Interviewer: The starting design is a nanobody against the hydrogenase maturation factor HypA from Mycolicibacterium parafortuitum.

The target is: MHEMAITLSVVDAVCEHAAGRRVHEVRLEVGALCAVVPDSMQFCFELATEGTAAAGARLDIDVRPGTGHCRTCGDDFVLADLILLCRCGSADIEVTAGRDILIRSMEVS

The binder is: QVQLVESGGGLVQVGGSLRLSCVVSGSISTLFNVGWYRQAPGKRREMVADINILYSTNYAGSVKGRFTISRDNAKKTSYLQMNNVKPEDTGVYYCRLLLFGEYWGQGTQVTVSS

This is the structural model for those sequences.
């Protein structure tokens, strides 16, 4: 569902950046807190690239961990899932990493 | 290529409101990760708020409850609504787009007067 919407945006950006060149590989960085299933995104990418400059390109997904800071107790911790809850029981969490989607690089010719 | 232009800054009284805009132009069809940062004189640039492609928002503790970040993908624009402003909100506000790296605007000055 949201994987296809995100993937369509990525393909649009990749093709715009390629400026008529053929795309062979896209290296994507995805924050773990975006709730993206990498295998689903891989499948969507194959579909979304059909008939574009990126058709047949490889998608390399690097999932980056989420991190949080508890404003109640001051603890810093890894957010392995979408539950923003400190060990101390507080839900007052500052998300410090893991919410971004970035196209790190692409191979073109 | 990709350009970010901030606007809406100016002088605002303590307790007042101000709305900043960041228009993204160039070869980009959608916003990905948009953030607002600020830099007060003599201080490091700090995150104020950001919003990702899924509309999930994050705020610095000092502005939470007073500022609201939003985006309009059709206009390729991000907004920062600043309510109940305080003297410590004074600074240059920068828009940041994260896509093929970081893109920054030139900044817009916000000055909170008492």
């Amino acid at each position: 569902m949201h994987e296809m919407a995100i993937t369509l945006s990525v393909v649009d950006a990749v093709c715009e950046h390629a400026a008529g060149r053929r795309v062979h590989e896209v290296r994507l960085e995805v924050g773990a807190l975006c709730a993206v299933v990498p295998d689903s995104m891989q499948f969507c990418f194959e579909l979304a690239t059909e008939g574009t400059a990126a058709a047949g390109a490889r998608l390399d997904i690097d999932v980056r961990p989420g991190t949080g800071h508890c404003r109640t107790c001051g603890d810093d911790f890894v957010l392995a899932d979408l539950i923003l809850l400190c060990r101390c029981g507080s839900a007052d969490i500052e998300v410090t990493a893991g919410r971004d989607i970035l196209i790190r690089s692409m191979e073109v010719s | 290529q990709v350009q970010l232009v901030e606007s809406g800054g100016g002088l605002v009284q303590v307790g007042g409101s101000l709305r900043l805009s960041c228009v993204v132009s160039g070869s980009i069809s959608t916003l990905f990760n948009v953030g607002w940062y600020r830099q007060a004189p003599g201080k490091r640039r700090e995150m104020v708020a950001d919003i990702n492609i899924l509309y999930s928002t994050n705020y610095a503790g000092s502005v939470k409850g007073r500022f609201t970040i939003s985006r309009d993908n059709a206009k390729k624009t991000s907004y920062l609504q600043m309510n109940n402003v305080k003297p410590e909100d004074t600074g240059v506000y920068y828009c940041r787009l994260l896509l093929f790296g970081e893109y920054w605007g030139q900044g817009t000055q916000v000055t909170v007067s008492s």

How does it sit?

Designer: All structures and outcomes here are computed, and none comes from an assay. Numbering is sequential, without an antibody scheme. In the binder's CDR1, Phe32 rests against target Ser9, Val10 and Ile101. In CDR2, Asp50, Asn52 and Ser56 hold target Arg99. In CDR3, Leu99 pairs its backbone with target strand residue Ile103, while Phe100 meets target Ala13, His17, Ile103 and Met106. This is our first reference, the design a variant has to beat.

Interviewer: What affinity change is expected for L54Q/S56G?

Designer: A predicted decrease. In CDR2, Leu54 touches target His2, Ile6 and Cys34, but the more polar glutamine keeps only Ile6. Glycine gives up the serine's hydrogen bonds to target Arg99. Either loss could be responsible.

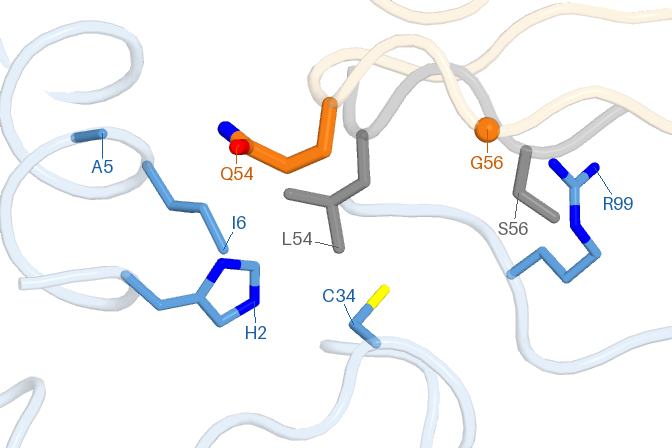
L54Q/S56G near target His2, Ile6, Cys34 and Arg99, with old side chains gray, new ones orange and target residues blue. These views use one predicted model apiece and draw its polar contacts as dashes; the text follows the consensus of the predictions, so the two can differ.

Interviewer: Does binding survive S29K/N33V intact?

Designer: No, it is predicted to weaken. In CDR1, Lys29 trades a backbone hydrogen bond to target Glu16 for a salt bridge with Asp12. Binder Val33 still meets target Asp100, but its nonpolar side chain cannot reproduce asparagine's hydrogen bond to the Ile101 backbone. The new charge pair apparently fails to cover the losses.

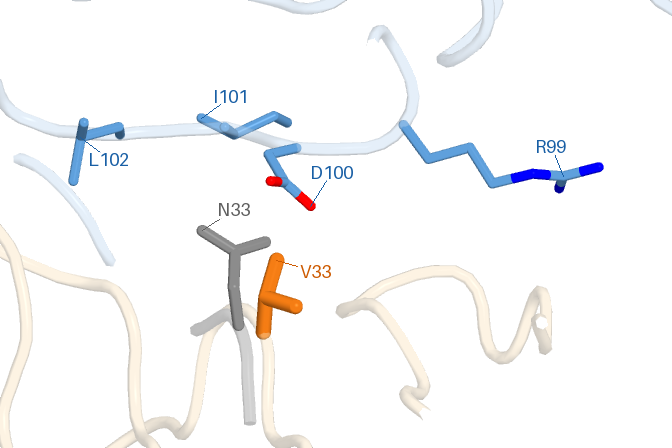
N33V beside target Asp100 and Ile101.

Interviewer: I'm considering ordering L99I. Does it bind better or worse than the reference?

Designer: Better, by prediction, so it becomes the reference. This CDR3 residue keeps its backbone hydrogen bond with target Ile103, and binder Thr30 loses contact with target Ser9, so the contacts don't explain the gain. Isoleucine's preference for an extended backbone may suit the strand pairing.

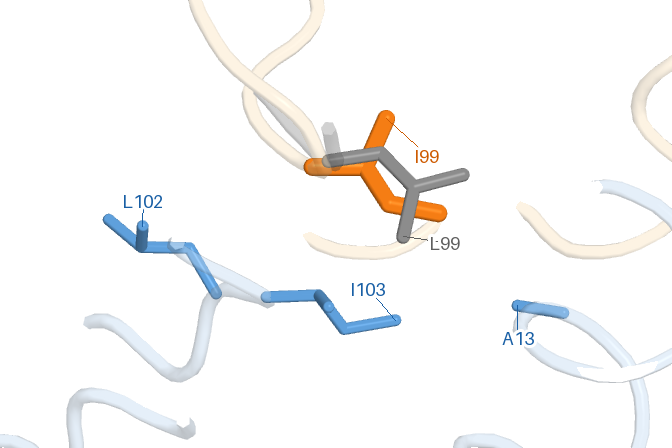
L99I beside target Ala13, Leu102 and Ile103.

Interviewer: What consequence does F32Y/L54K/T57I have?

Designer: Modelled binding becomes far weaker. Binder Tyr32 hydrogen-bonds to target Asp12 and keeps Ala13, but leaves Ser9, Val10 and Ile101. Binder Lys54 stays against target Ile6 and bonds to the Cys34 backbone, while Ile57 has no lasting contact. The nanobody shifts, and its Asp50 loses the salt bridge to target Arg99. Added polarity may suit this greasy surface poorly, though no substitution is isolated.

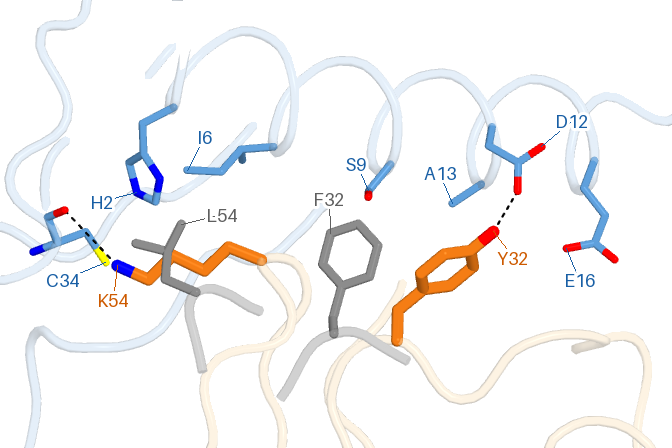
F32Y/L54K among target Ile6, Ser9, Asp12, Ala13 and Cys34.

Interviewer: Is S27Q/N52Y a worse binder than the reference?

Designer: Yes, far worse in the prediction. Binder Gln27 makes fuller contact with target Glu16. However, Tyr52 merely leans on target Arg99, whose backbone the asparagine hydrogen-bonds, and binder Asp50 and Ser56 lose their bonds to that arginine too. The bulky ring plausibly disrupts the whole polar cluster.

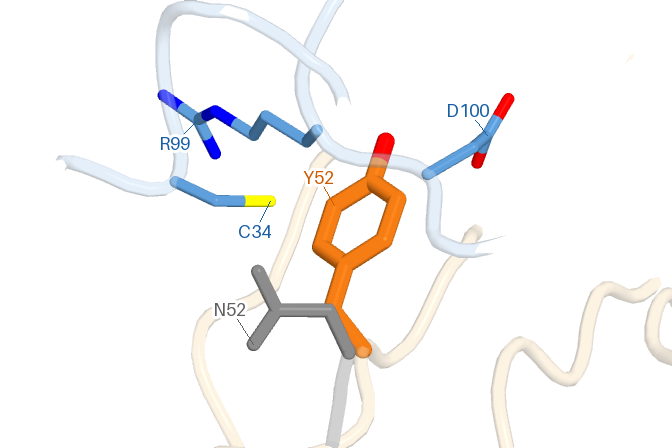
N52Y near target Cys34, Arg99 and Asp100.

Interviewer: Would binding suffer with S29R/F100L?

Designer: Yes, it is expected to. Binder Arg29 exchanges hydrogen bonds to target Glu16 for a salt bridge with Asp12. In CDR3, Leu100 keeps target His17 and Ile103 and adds Ser105 and Met106, but loses Ala13 on the helix. Binder Asp50 also loses its salt bridge. The aromatic ring may span helix and strand better, but either substitution could carry the cost.

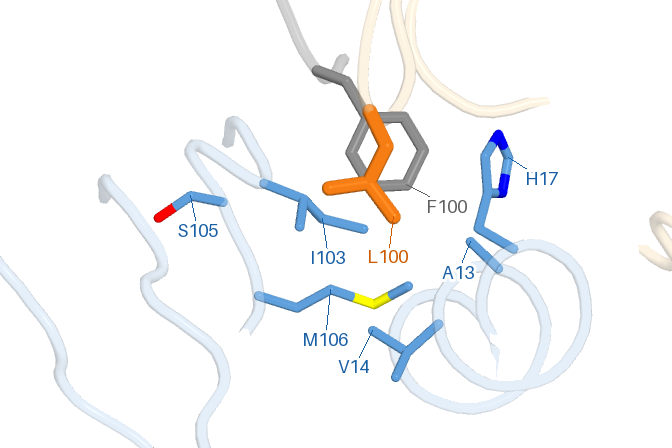
F100L among target Ala13, His17, Ile103, Ser105 and Met106.

Interviewer: How should affinity change with S27N/Y59E?

Designer: It is computed to increase, making this the reference. Binder Ser27 only grazes target Glu16, whereas asparagine lies against it and hydrogen-bonds to its backbone. In CDR2, Glu59 drops tyrosine's faint contact with target Arg71, and Ser56 loses a bond to target Arg99. The amide's longer reach is a plausible benefit, though position 59 may contribute.

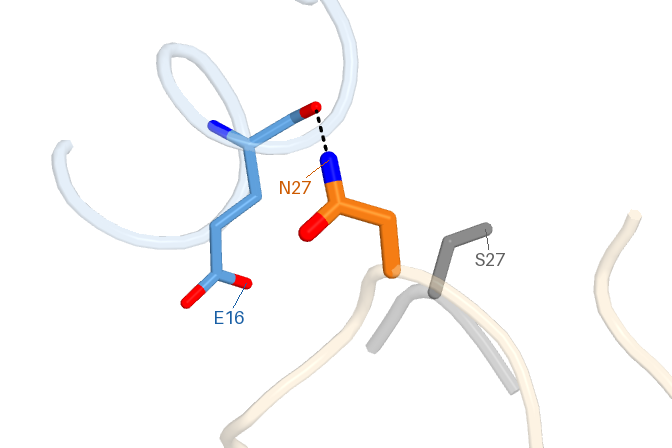
S27N beside target Glu16.

Interviewer: Does binding hold up under N33Q/S56Q?

Designer: No, predicted binding weakens. Binder Gln33 hydrogen-bonds to target Asp100 instead of the Ile101 backbone, perhaps because it is too long for the original geometry. Binder Gln56 loses the backbone bond to target Arg99, although neighbouring Thr57 picks one up. The binder's Asn27 also lets go of target Glu16.

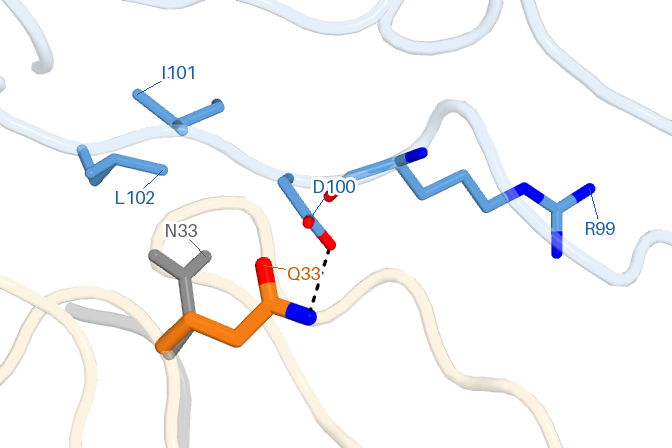
N33Q beside target Asp100 and Ile101.

Interviewer: Would N33S/E59R/L98E bind better or worse than the reference?

Designer: Worse; computed binding drops. Binder Ser33 also swaps the target's Ile101 backbone for Asp100, and Arg59 only skims target Arg71. In CDR3, Glu98 keeps leucine's contact with target Leu102 but not with Asp100. Repulsion between the acids may add to the cost of the missing backbone bond.

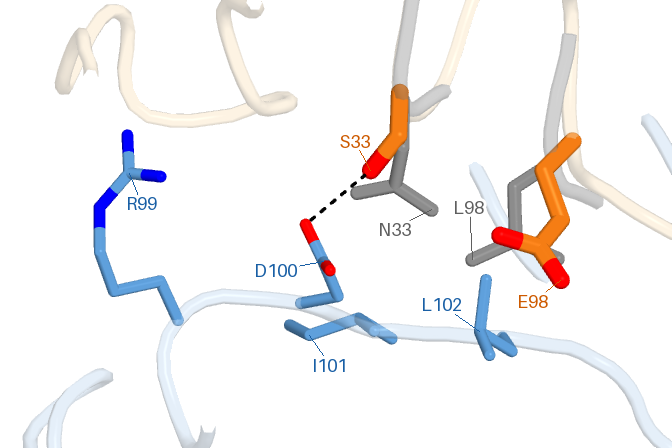
N33S/L98E near target Asp100, Ile101 and Leu102.

Interviewer: What does I53L/L98R do to binding?

Designer: It strengthens it in the model, and both substitutions carry forward. In CDR2, Leu53 extends isoleucine's contact with target Ile101 to Ile6 and Ser9. Binder Arg98 replaces leucine's contacts with target Asp100 and Leu102 with a salt bridge to Asp100. Better nonpolar fit and complementary charge could both help.

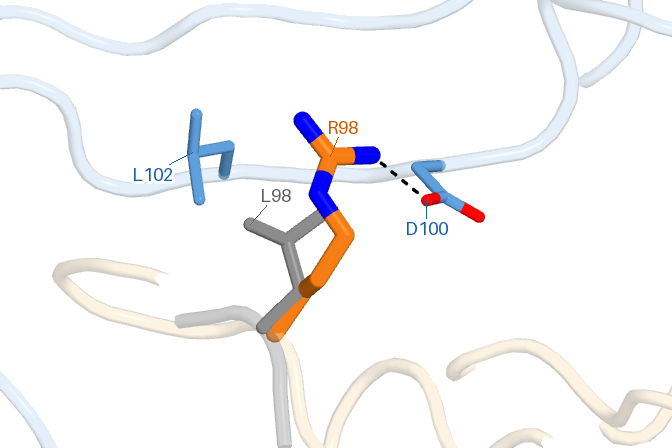
L98R beside target Asp100 and Leu102.

Interviewer: Is the binder worse after L54P/Y55G/N58G?

Designer: No, it is predicted to bind better and becomes the reference. Binder Pro54 sits against target Ile6 and Ile101, where leucine meets His2, Ile6 and Cys34. Binder position 55 has no stable contact before or after, and 58 stays marginal. Proline and glycine may favor a useful CDR2 shape, but the contacts alone don't settle it.

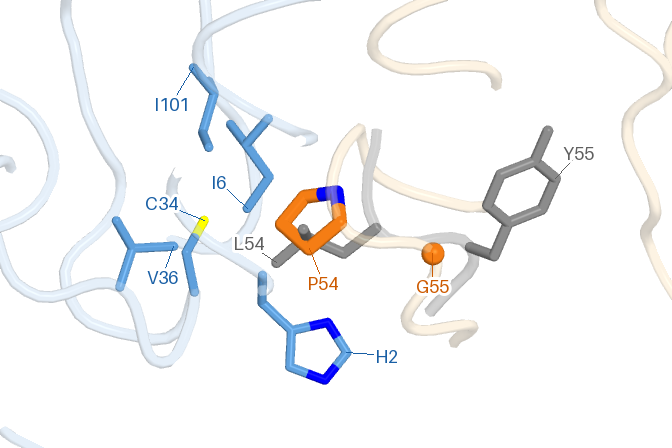
L54P/Y55G near target His2, Ile6, Cys34 and Ile101.

Interviewer: If R98Y were made, would binding suffer?

Designer: Yes, modelled binding suffers. The tyrosine lies against target Leu102, and the salt bridge to Asp100 disappears. This lone substitution shows that arginine is preferred to tyrosine here, possibly because a rigid, neutral ring is a poor partner for that acid.

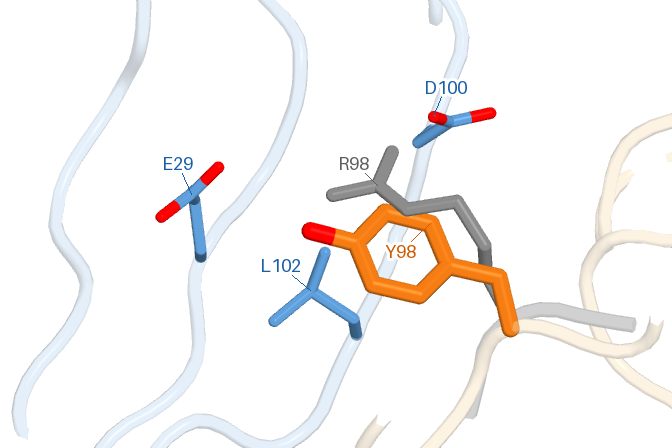
R98Y near target Glu29, Asp100 and Leu102.

Interviewer: What is the expected affinity change for F32L/I99L?

Designer: A large predicted decrease. Binder Phe32 nestles among target Ser9, Val10, Ala13 and Ile103, while the smaller leucine only brushes Ser9 and Ala13. Binder Leu99 keeps the backbone pairing with target Ile103. An underfilled site at 32 seems likely, but I99L also reverses an earlier gain.

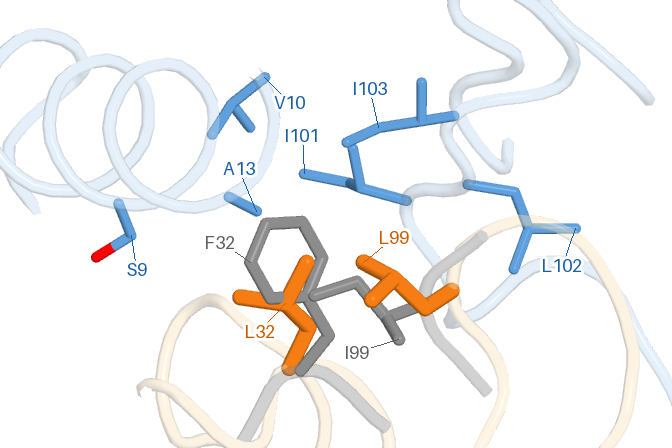
F32L/I99L among target Ser9, Val10, Ala13 and Ile103.

Interviewer: Does binding survive G58N/R98L intact?

Designer: Yes, it is predicted to be about the same, and the reference stays. Binder Leu98 loses the salt bridge but touches target Asp100 and Leu102, while Asn58 settles against target Arg99. Those contacts may compensate, so the bridge does not look indispensable.

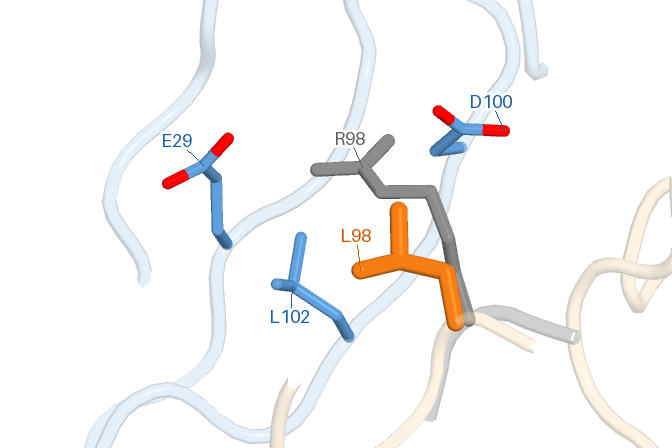
R98L near target Glu29, Asp100 and Leu102.

Interviewer: If I order F32K, should I expect better or worse binding?

Designer: Far worse, by prediction. Of the ring's target partners, lysine keeps only Ala13. The nanobody shifts, its Asp50 parts from target Arg99, and its framework Arg44 reaches target His69 and Asp76. With nothing else substituted, this suggests that the largely nonpolar patch needs the ring and accommodates a flexible, charged chain poorly.

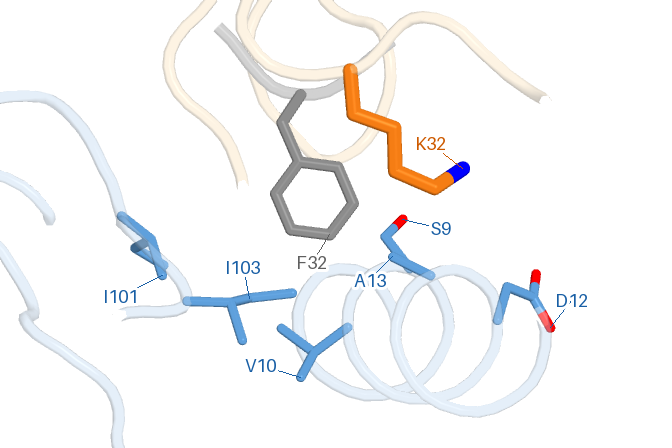
F32K among target Ser9, Val10, Ala13 and Ile103.

Interviewer: What follows from S29Y/D50Y/I99T?

Designer: Computed binding becomes far weaker. Binder Tyr29 lies over target Asp12 and Glu16 without serine's hydrogen bonds. Binder Tyr50 hydrogen-bonds to target Arg99 but cannot supply aspartate's charge, and Thr99 keeps the backbone pairing. The binder's Asn27 and Ser56 also lose hydrogen bonds. Disruption at both polar sites is a likely cause, though the shares are unknown.

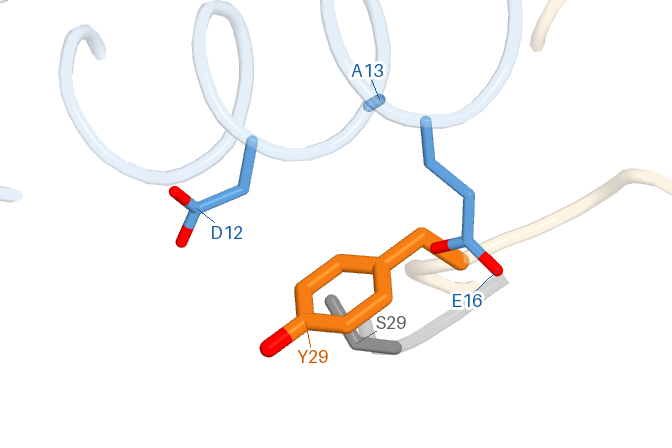
S29Y beside target Asp12, Ala13 and Glu16.

Interviewer: Is F32D/L53W/R96Y worse than the reference?

Designer: Yes, it is predicted to bind far worse. Binder Asp32 offers only a hydrogen bond to target Ser9 in place of the ring's broad contact. Binder Trp53 leaves target Ile6 and covers Val10, Ile101 and Ile103, while Tyr96 in CDR3 loses arginine's glancing contact with target Asp100. Tryptophan reaches some of the vacated surface without rescuing the variant.

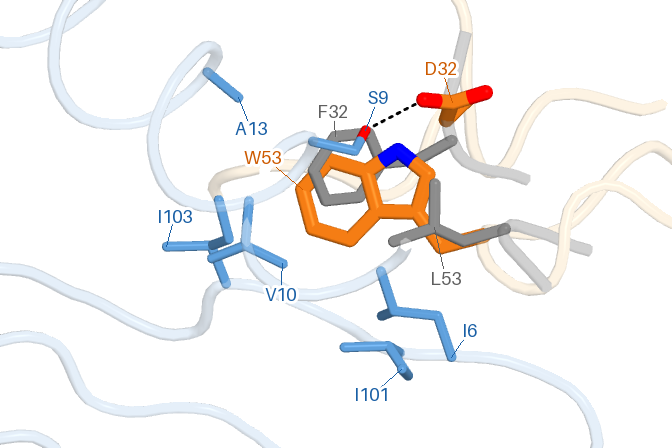
F32D/L53W among target Ile6, Ser9, Val10, Ile101 and Ile103.

Interviewer: Which design is best overall?

Designer: The one carrying S27N/I53L/L54P/Y55G/N58G/Y59E/L98R/L99I. It is predicted to bind far better than the start, with a confidently modelled interface.

Its sequence is: QVQLVESGGGLVQVGGSLRLSCVVSGNISTLFNVGWYRQAPGKRREMVADINLPGSTGEAGSVKGRFTISRDNAKKTSYLQMNNVKPEDTGVYYCRLRIFGEYWGQGTQVTVSS

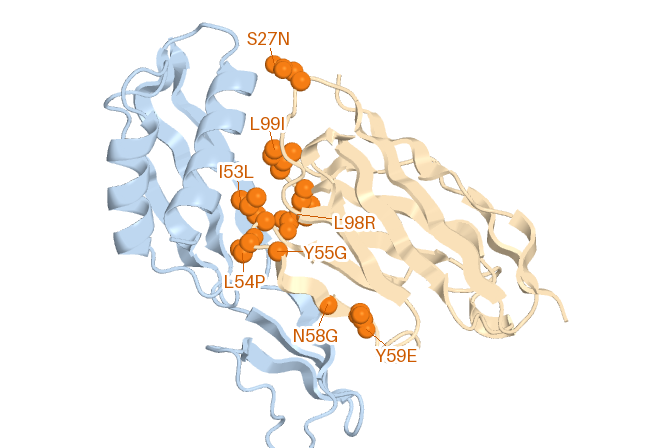
The final complex, with the target pale blue, the binder pale orange and side chains that differ from the start as orange spheres.

Interviewer: What does this target want from a binder?

Designer: The predictions favor nonpolar cover across its helix and strand. That means binder Phe32 against target Ser9, Val10, Ala13 and Ile103, binder Leu53 and Pro54 against target Ile6 and Ile101, and binder Phe100 against target Ala13, His17 and Ile103. At binder position 99, isoleucine is preferred to leucine for the strand pairing.

Around that core, they favor short polar side chains on the binder: Asn27 and Ser29 for target Glu16, Asn33 for the target's Ile101 backbone, and Asp50, Asn52 and Ser56 for target Arg99. Binder Arg98 suits target Asp100, although leucine does about as well alongside G58N.

They disfavor lysine at binder position 32 and tyrosine at 98 most directly. On the less certain evidence of combined substitutions, they also disfavor the other replacements tried for Phe32, tyrosine at 50 or 52, large residues at 29, and giving up Asn33 or Phe100.